Side-chain replacements in a minibinder designed against an SMI1/KNR4 family protein

The target is an SMI1/KNR4 family protein from Bacteroidota.

Target sequence: MEIPTDLRILYKWKNGQNMNCYDSFVNNSMFIPLNQALFDASELNMMIGTDFEIENWWNKNWIPIFQNGGGDSICYDVKGIFTGQKNQLIEFWHADNDRNIISGSLESFLTKLIDFDETKDNIDFDEFFRIRNIDGYPKRFIVE

Starting binder sequence: MEYYFDPSAQAKLMIFAIENGDSAMAELNRRLIARLRDKDPEVARRYDELRARGASDEELLAFLAEAVDGFGPEESEEVLEVLREAR

Modelled complex:
């Protein structure tokens, strides 16, 4: 699988965060080295149609580039499931069937992180991303 | 959490890398190291040792990309300053 250009450029400069940085970005996530993200995706791909009986509980076109320590991730969605927007970012929750599209691109997602960090509002990252509509995102989807 | 002094600074570096590529990142890093000689001399010393050993631009980029995970407030301000200068 060919890695999209923006993701390749980012990973060439910074191949994730070191192992001491768990919980470094808001919402208990850290930027995952590419080899580890691809390995984790391959493990989840093996569960499609067995452990994952719901269609698109996981999807083979997702790369989990931000992960928390509990099995949830923010994925780079190469094919743009639900919307057709290739290279969008989608949330994967290991114990929940929400699959929200939180950004149309990696750069837009990073811009939202900056906006969140610089906002003086007294809300957390999840509230900010779920309730703030920026360029038509988030887009909520539920798999069942 | 001394590793992520400023999530905004980290995201701005990532955007800069995506938009500008390795050559611009290498120049940004050289400017950042010059600023860090006063504010984080240990990081600057390690960078200079790698360069003296003949480390490639790619290796020096990787070193500093990892080092920023440990930056505190003073180093983070220098990241923001060098990014402002690059605009």
């Amino acid at each position: 699988m060919e890695i999209p250009t923006d993701l390749r450029i980012l990973y060439k400069w910074k191949n994730g965060q070191n192992m001491n940085c768990y919980d470094s970005f808001v919402n208990n996530s850290m930027f995952i080295p590419l080899n580890q993200a691809l390995f984790d995706a391959s493990e989840l791909n093996m569960m499609i149609g067995t452990d994952f009986e719901i269609e698109n509980w996981w999807n083979k076109n997702w790369i989990p580039i931000f992960q928390n320590g509990g099995g949830d991730s923010i994925c780079y969605d190469v094919k743009g499931i639900f919307t057709g927007q290739k290279n969008q970012l989608i949330e994967f929750w290991h114990a929940d069937n929400d699959r929200n599209i939180i950004s149309g691109s990696l750069e837009s997602f990073l811009t939202k992180l900056i906006d969140f960090d610089e906002t003086k509002d007294n809300i957390d990252f999840d509230e900010f991303f779920r309730i703030r509509n920026i360029d038509g995102y988030p887009k909520r989807f539920i798999v069942e | 959490m001394e590793y992520y002094f400023d999530p905004s600074a980290q995201a701005k570096l990532m955007i800069f890398a995506i938009e500008n590529g390795d050559s611009a990142m290498a120049e940004l890093n050289r400017r950042l190291i010059a600023r860090l000689r006063d504010k984080d001399p240990e990081v600057a010393r390690r960078y200079d040792e790698l360069r003296a050993r003949g480390a490639s631009d790619e290796e020096l980029l990787a070193f500093l990309a990892e080092a920023v995970d440990g930056f505190g407030p003073e180093e983070s301000e220098e990241v923001l300053e060098v990014l402002r200068e690059a605009r």

All structures and effects described here are computed, and none comes from a binding experiment.

(1) The first mutant changes binder glutamine 10 and methionine 14 to glutamate, and is predicted to bind far worse than the starting design. Originally, Gln10 rests against target Phe25, while Met14 lies among target Leu10, Phe25, Phe31 and Leu110. The mutant cannot be placed reliably on the target. Burying charge in this hydrophobic patch is a likely cost, although the replacements are not tested separately.

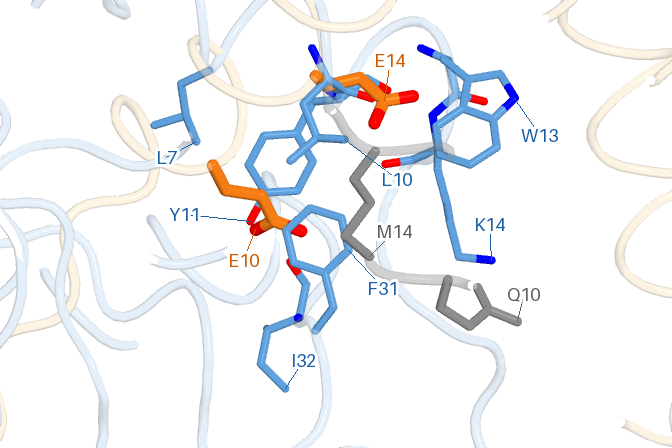
Glutamine 10 and methionine 14 to glutamate, overlaid on the earlier pose near target Leu10, Trp13 and Phe31, with old side chains gray, new ones orange and target residues blue. Each close-up shows one of several predicted models, with close polar atoms joined by dashes; the discussion ignores those that don't recur across predictions.

(2) Replacing binder tyrosine 4 with leucine and glutamate 66 with valine gives a mutant predicted to bind worse than the starting design. Tyr4, in a loop, has no lasting target contact, and leucine only grazes target Asp23. Val66 gives up the glutamate's faint contacts with target Lys14 and Asn18, and binder Asp69 loses touch with target Cys21. Removing a negative charge near a lysine may matter, but such marginal contacts explain little.

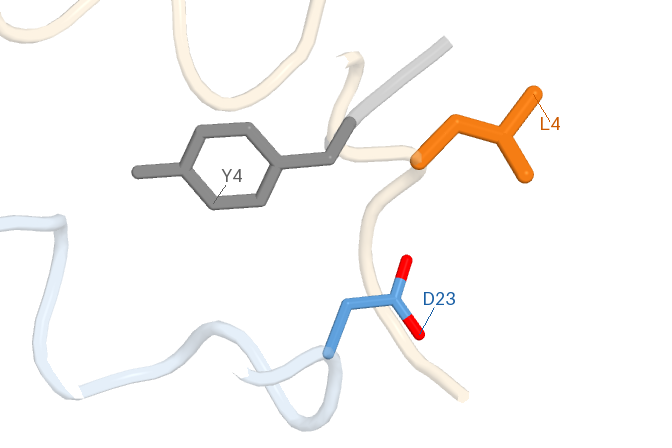
Tyrosine 4 to leucine beside target Asp23, with the old binder overlaid on the new pose.

(3) With binder glutamate 19 changed to glycine and methionine 25 to glutamine, predicted binding is far worse than for the starting design. Gly19 no longer reaches target Glu107, which relieves a pairing of like charges but also removes packing. Gln25 still meets target Trp13, now with a polar amide. Nearby, binder Ile18 loses target Leu10 and binder Asp22 loses its packing against target Lys12. Glycine may loosen the first helix, and glutamine may suit the tryptophan ring less well than methionine does.

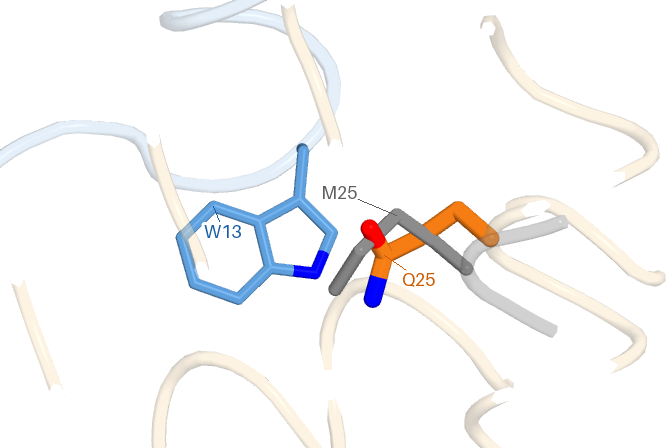
Methionine 25 to glutamine beside target Trp13.

(4) The mutant carrying binder proline 7 to arginine and isoleucine 18 to tyrosine is predicted to bind far worse than the starting design. Where Pro7 simply lies against target Asp117, arginine forms a salt bridge with it and a hydrogen bond to the backbone of target Phe25. Tyr18 hydrogen-bonds to target Asp6 and reaches target Ile9, but loses the isoleucine's contact with target Leu106. Binder Met14 also parts from target Phe25. The new polar bonds apparently fail to compensate for disturbed hydrophobic packing.

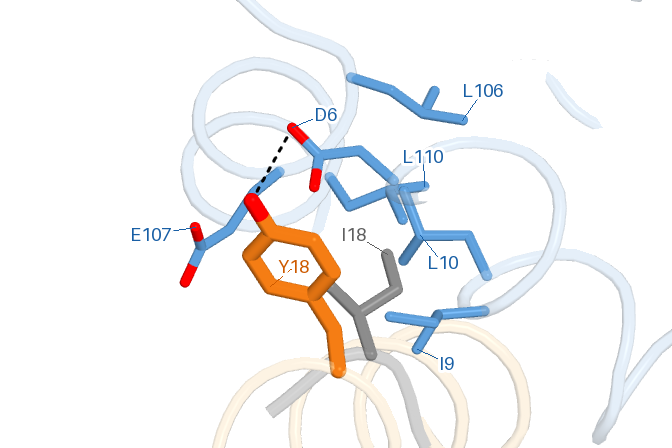
Isoleucine 18 to tyrosine among target Asp6, Ile9, Leu10, Leu106 and Glu107.

(5) Binder lysine 12 to methionine, together with leucine 13 to phenylalanine, makes predicted binding far worse than that of the starting design. Met12 still lies against target Ile114 but cannot form the lysine's salt bridge with target Glu118. Phe13 meets target Trp13 as leucine does, gaining no new partner. The lost charge pair is a plausible cause, though the bulkier ring may contribute.

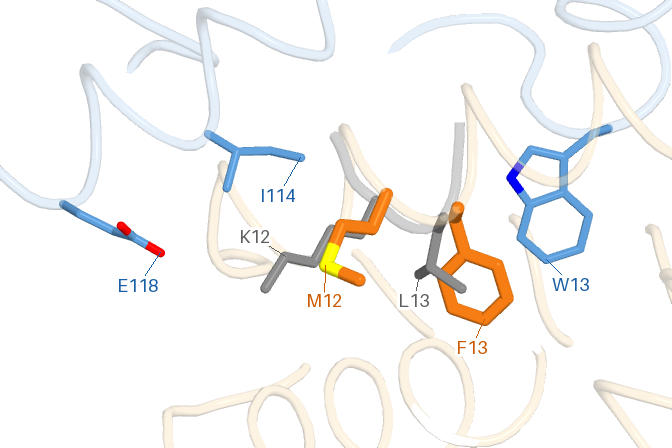
Lysine 12 to methionine and leucine 13 to phenylalanine, with target Trp13, Ile114 and Glu118.

(6) Next, binder lysine 12 becomes tyrosine and methionine 14 becomes isoleucine. This mutant is predicted to bind far worse than the starting design, and the model finds no dependable arrangement for the complex. Tyrosine lacks the charge to pair with target Glu118. Isoleucine remains hydrophobic, but its short, branched side chain may not follow methionine's path between target Leu10, Phe31 and Leu110.

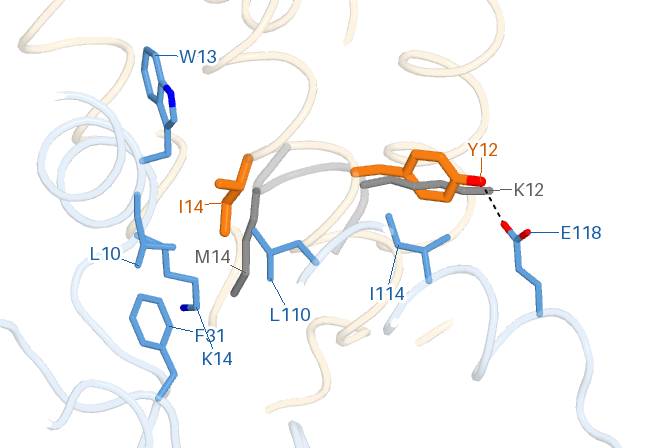
Lysine 12 to tyrosine and methionine 14 to isoleucine, with target Leu10, Phe31, Leu110, Ile114 and Glu118.

(7) Changing binder lysine 12 to arginine and valine 68 to threonine yields a mutant predicted to bind better than the starting design. Arg12 preserves both the packing on target Ile114 and the salt bridge with target Glu118. In the fourth helix, Val68 has no persistent target contact, whereas the similarly sized threonine hydrogen-bonds to target Lys14. Either that bond or arginine's broader charged group could account for the gain. This mutant becomes the best design so far, and both replacements are carried forward.

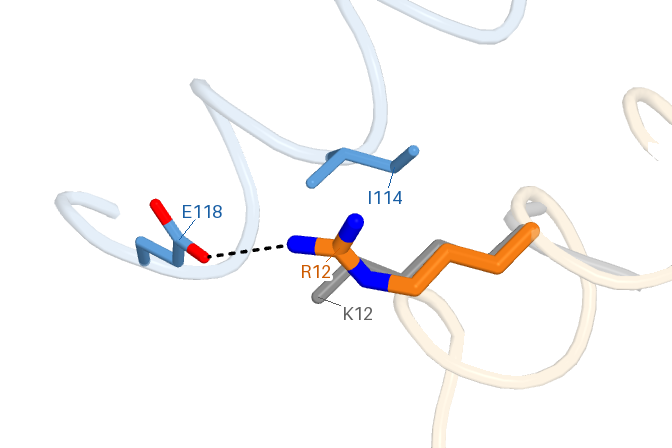
Lysine 12 to arginine beside target Ile114 and Glu118.

(8) Binder proline 7 to arginine is now paired with glutamate 19 to glycine, and the mutant is predicted to bind far worse than the best design so far. Arginine again turns the proline's light contacts into a salt bridge with target Asp117 and a hydrogen bond to the backbone of target Phe25. Gly19 loses target Glu107, and binder Tyr3 and Ser8 lose packing on target Asn20 and Asp117, respectively. Proline often suits the start of a helix and glycine tends to destabilize one, so both replacements may weaken the first helix.

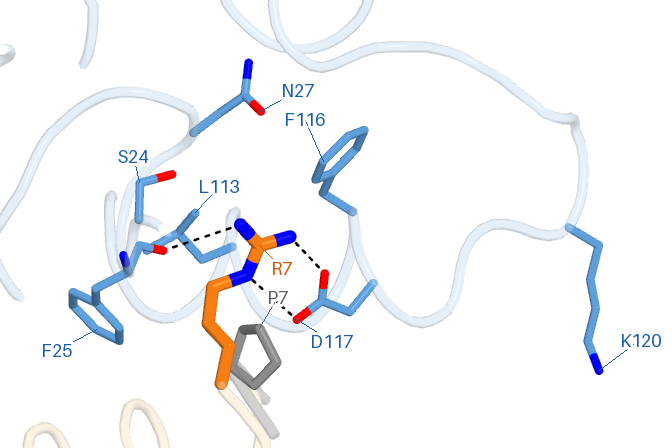
Proline 7 to arginine near target Phe25, Leu113 and Asp117.

(9) Predicted binding is far worse than for the best design so far when binder glutamine 10 becomes phenylalanine and isoleucine 18 becomes leucine. Phe10 keeps the glutamine's contact with target Phe25 and extends to target Lys14 and Phe31. Leu18, however, trades target Leu10 and Leu106 for target Ile9 and Glu107, and binder Ala65 loses its backbone hydrogen bond to target Lys14. The added ring may crowd that lysine, or leucine may sit less snugly than isoleucine.

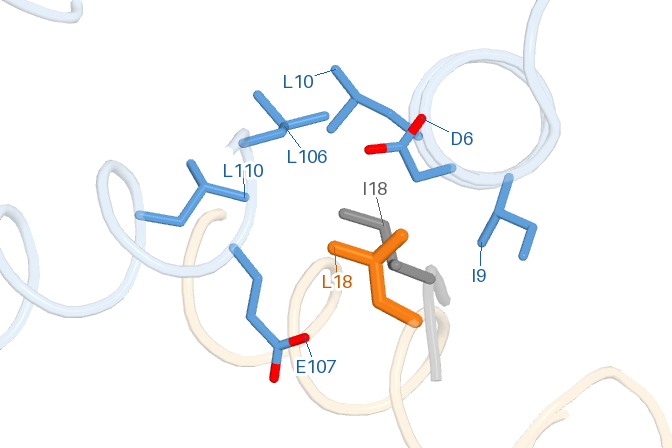
Isoleucine 18 to leucine among target Ile9, Leu10, Leu106 and Glu107.

(10) A mutant with binder methionine 14 changed to tryptophan and glutamate 19 to tyrosine is predicted to bind far worse than the best design so far. Its position on the target is too uncertain to assign contacts. Tyrosine removes the like charge beside target Glu107, but the rigid tryptophan may be too large for the hydrophobic site that holds Met14.

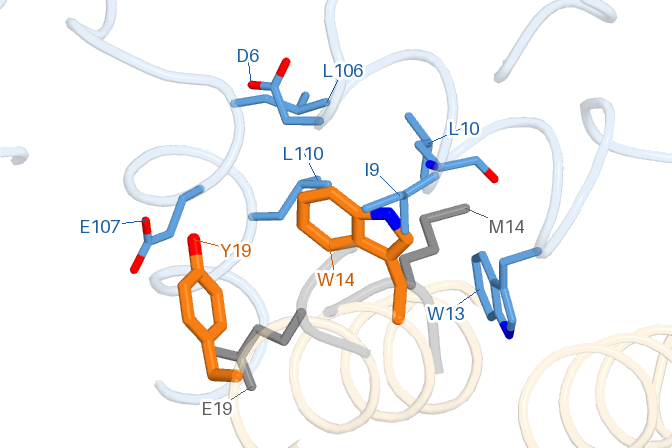
Methionine 14 to tryptophan and glutamate 19 to tyrosine, with target Leu10, Trp13, Glu107 and Leu110.

(11) The replacements of binder tyrosine 4 by phenylalanine and alanine 65 by valine leave predicted binding far worse than for the best design so far. Position 4 loses only a glancing contact with target Ser24. Ala65 sits against target Trp13 and Lys14, with a backbone hydrogen bond to the latter, whereas valine only brushes them. Binder Thr68 also loses its bond to that lysine, suggesting that the branched side chain holds the fourth helix away from the target.

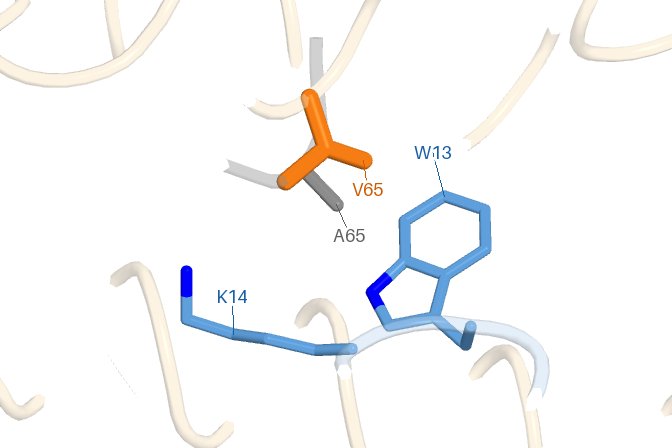
Alanine 65 to valine beside target Trp13 and Lys14.

(12) With binder tyrosine 3 changed to lysine and methionine 14 to phenylalanine, the mutant is predicted to bind far worse than the best design so far. Lys3 retains little of the tyrosine's packing on target Asn20 and Cys21. Phe14 keeps target Leu10 and Leu110 but leaves target Phe25 and Phe31 for target Asp6, Ile9, Leu106 and Glu107. The binder as a whole shifts, perhaps because the ring cannot fit where the flexible methionine does.

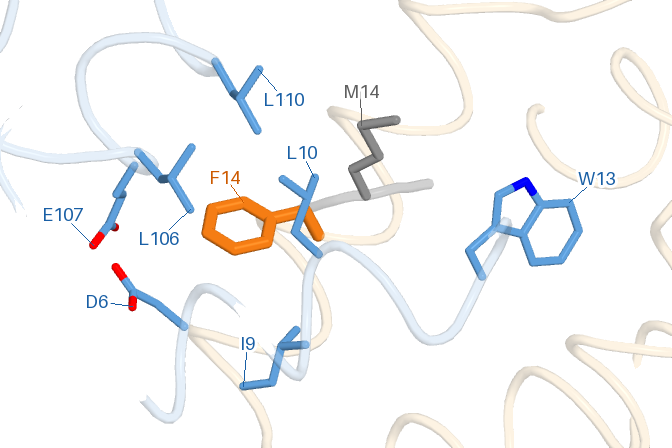
Methionine 14 to phenylalanine among target Asp6, Ile9, Leu10, Leu106 and Leu110.

(13) Combining binder tyrosine 4 to phenylalanine with isoleucine 15 to valine gives far worse predicted binding than the best design so far. Phe4 again has no stable target contact. Val15 keeps target Leu110 but falls short of target Glu107, while binder Ala11 loses target Leu110 and binder Ile18 loses target Asp6. Shortening the isoleucine may loosen packing along the helix, although a cost from Phe4 cannot be excluded.

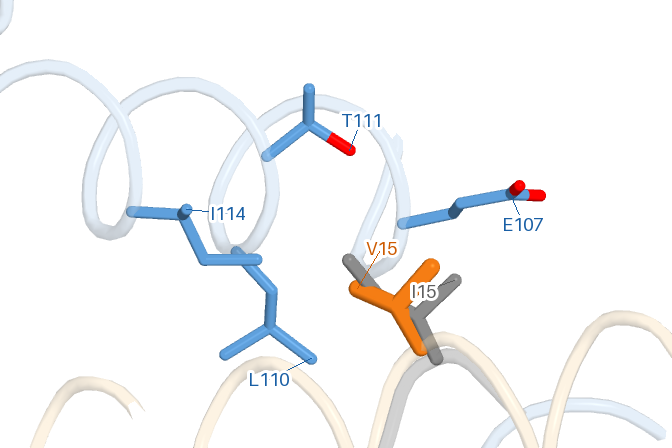
Isoleucine 15 to valine near target Glu107, Leu110, Thr111 and Ile114.

(14) Binder arginine 12 to alanine and alanine 17 to glutamate produce a mutant predicted to bind far worse than the best design so far. No credible binding geometry emerges. Alanine cannot supply the arginine's salt bridge with target Glu118 and is probably too short to cover target Ile114. Glutamate puts a larger, charged group where Ala17 rests against target Trp13. Either replacement could be disruptive.

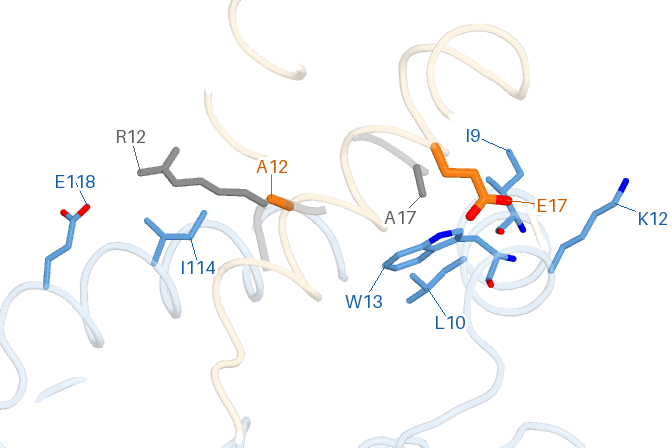
Arginine 12 to alanine and alanine 17 to glutamate, overlaid on the earlier pose with target Trp13, Ile114 and Glu118.

(15) Leucine replaces both binder isoleucine 18 and methionine 25, and the mutant is predicted to bind far worse than the best design so far. Leu18 keeps target Asp6, Leu10 and Leu106 and adds target Ile9 and Glu107, while Leu25 still meets target Trp13. Binder Asp69 loses target Cys21, but the contacts offer no clear explanation for so large a drop.

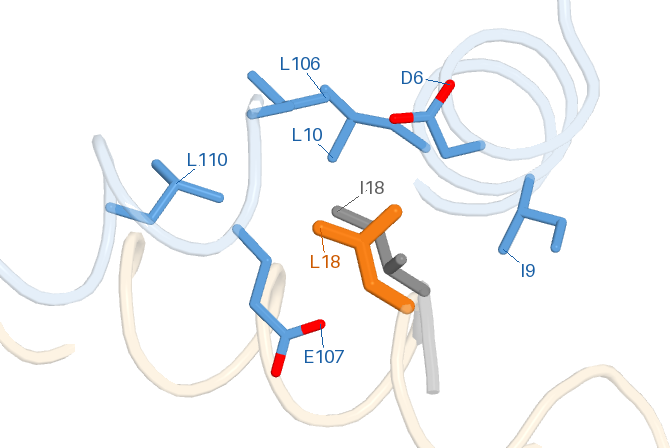
Isoleucine 18 to leucine with target Asp6, Ile9, Leu10, Leu106 and Glu107.

(16) When binder alanine 17 and alanine 65 both become tyrosine, predicted binding is far worse than for the best design so far. Both alanines lie against target Trp13, and Ala65 also approaches target Lys14 closely enough for a backbone hydrogen bond. The mutant has no well-defined placement, consistent with there being too little room for these rings.

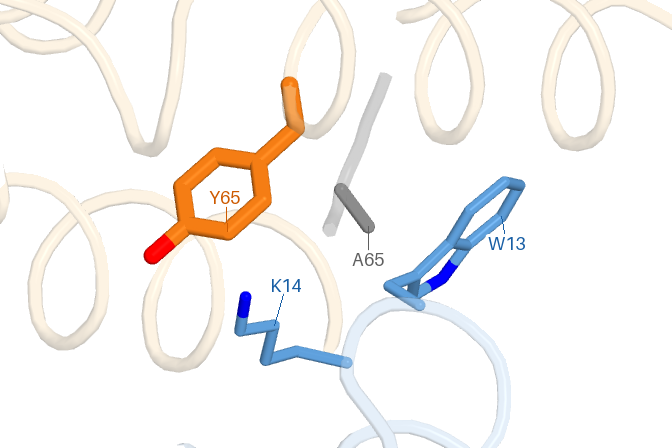
Alanine 65 to tyrosine beside target Trp13 and Lys14.

(17) Changing binder aspartate 22 to asparagine and alanine 65 to glycine gives a mutant predicted to bind better than the best design so far. Asn22 gives up the salt bridge with target Lys12 but still lies against it, and now packs on target Ile9 and hydrogen-bonds to its backbone, using an amide donor that aspartate lacks. Gly65 sheds the alanine's packing yet keeps the backbone bond to target Lys14. Binder Leu61 gains target Lys12, while binder Ala17 loses target Trp13. The new bond, a closer approach of the fourth helix, or both may be responsible. Both replacements are carried forward.

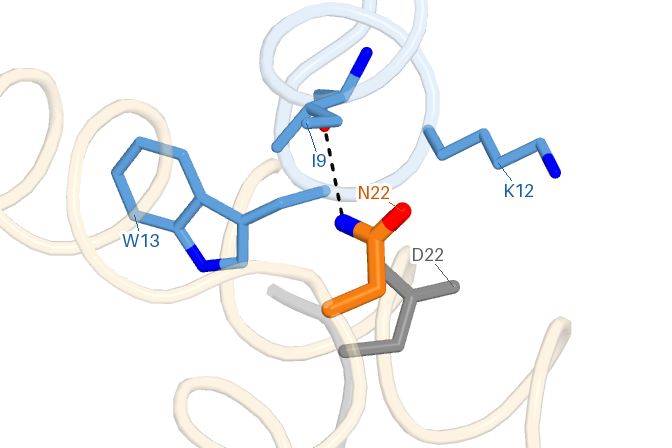
Aspartate 22 to asparagine with target Ile9, Lys12 and Trp13.

(18) The mutant with binder alanine 11 and aspartate 69 each changed to valine is predicted to bind far worse than the best design so far. Val11 adds target Phe25 to the alanine's partners, target Leu110 and Ile114, but neighboring binder Ser8 and Ile15 lose packing, which may reflect crowding. Val69 gives up the salt bridge with target Lys14, the hydrogen bond to the backbone of target Asn18, and packing on target Gln17 and Cys21. Losing this polar anchor probably contributes.

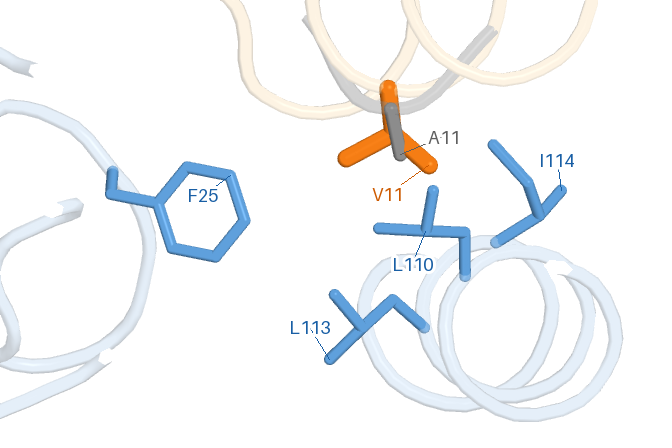
Alanine 11 to valine among target Phe25, Leu110, Leu113 and Ile114.

The best design overall is mutant 17, which carries lysine 12 to arginine, aspartate 22 to asparagine, alanine 65 to glycine and valine 68 to threonine. It is predicted to bind far better than the starting design, with a confidently modelled interface.

Final binder sequence: MEYYFDPSAQARLMIFAIENGNSAMAELNRRLIARLRDKDPEVARRYDELRARGASDEELLAFLGEATDGFGPEESEEVLEVLREAR

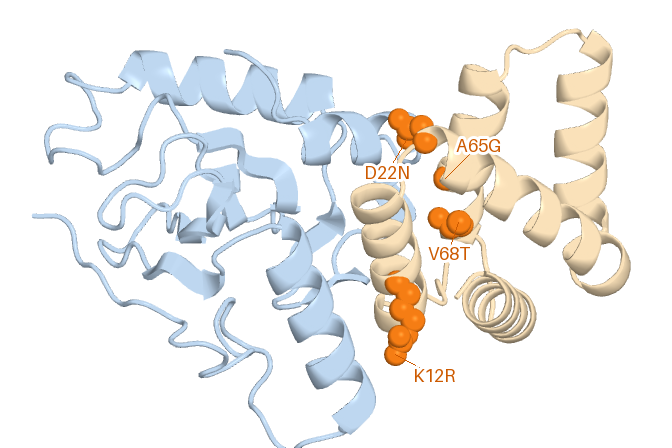
The final complex, with the target pale blue, the binder pale orange and the side chains that differ from the start shown as orange spheres.

Because every mutant carries paired replacements, preferences at single positions remain inferences. The predictions favor a closely fitted hydrophobic face on the binder's first helix. Flexible Met14 lies among target Leu10, Trp13, Phe25, Phe31 and Leu110, flanked by a small binder Ala11 and by binder Ile15 and Ile18. Binder Leu13, Met25 and Leu61 provide nonpolar cover for target Trp13.

Around this core, the predictions favor specific polar partners: a long, positive side chain at binder position 12 for target Glu118, asparagine at 22 for the backbone of target Ile9, and threonine at 68 and aspartate at 69 for target Lys14. A very small residue at binder position 65 appears to keep the backbone within reach of that same lysine.

They disfavor charged, branched or aromatic replacements for binder Met14, added bulk at binder positions 17 and 65, and loss of charge at 12 or 69. Even conservative replacements of the binder's isoleucines appear only in mutants predicted to bind far worse, as do replacements of binder Pro7 and Glu19, despite the salt bridge they can add or the repulsion they can remove.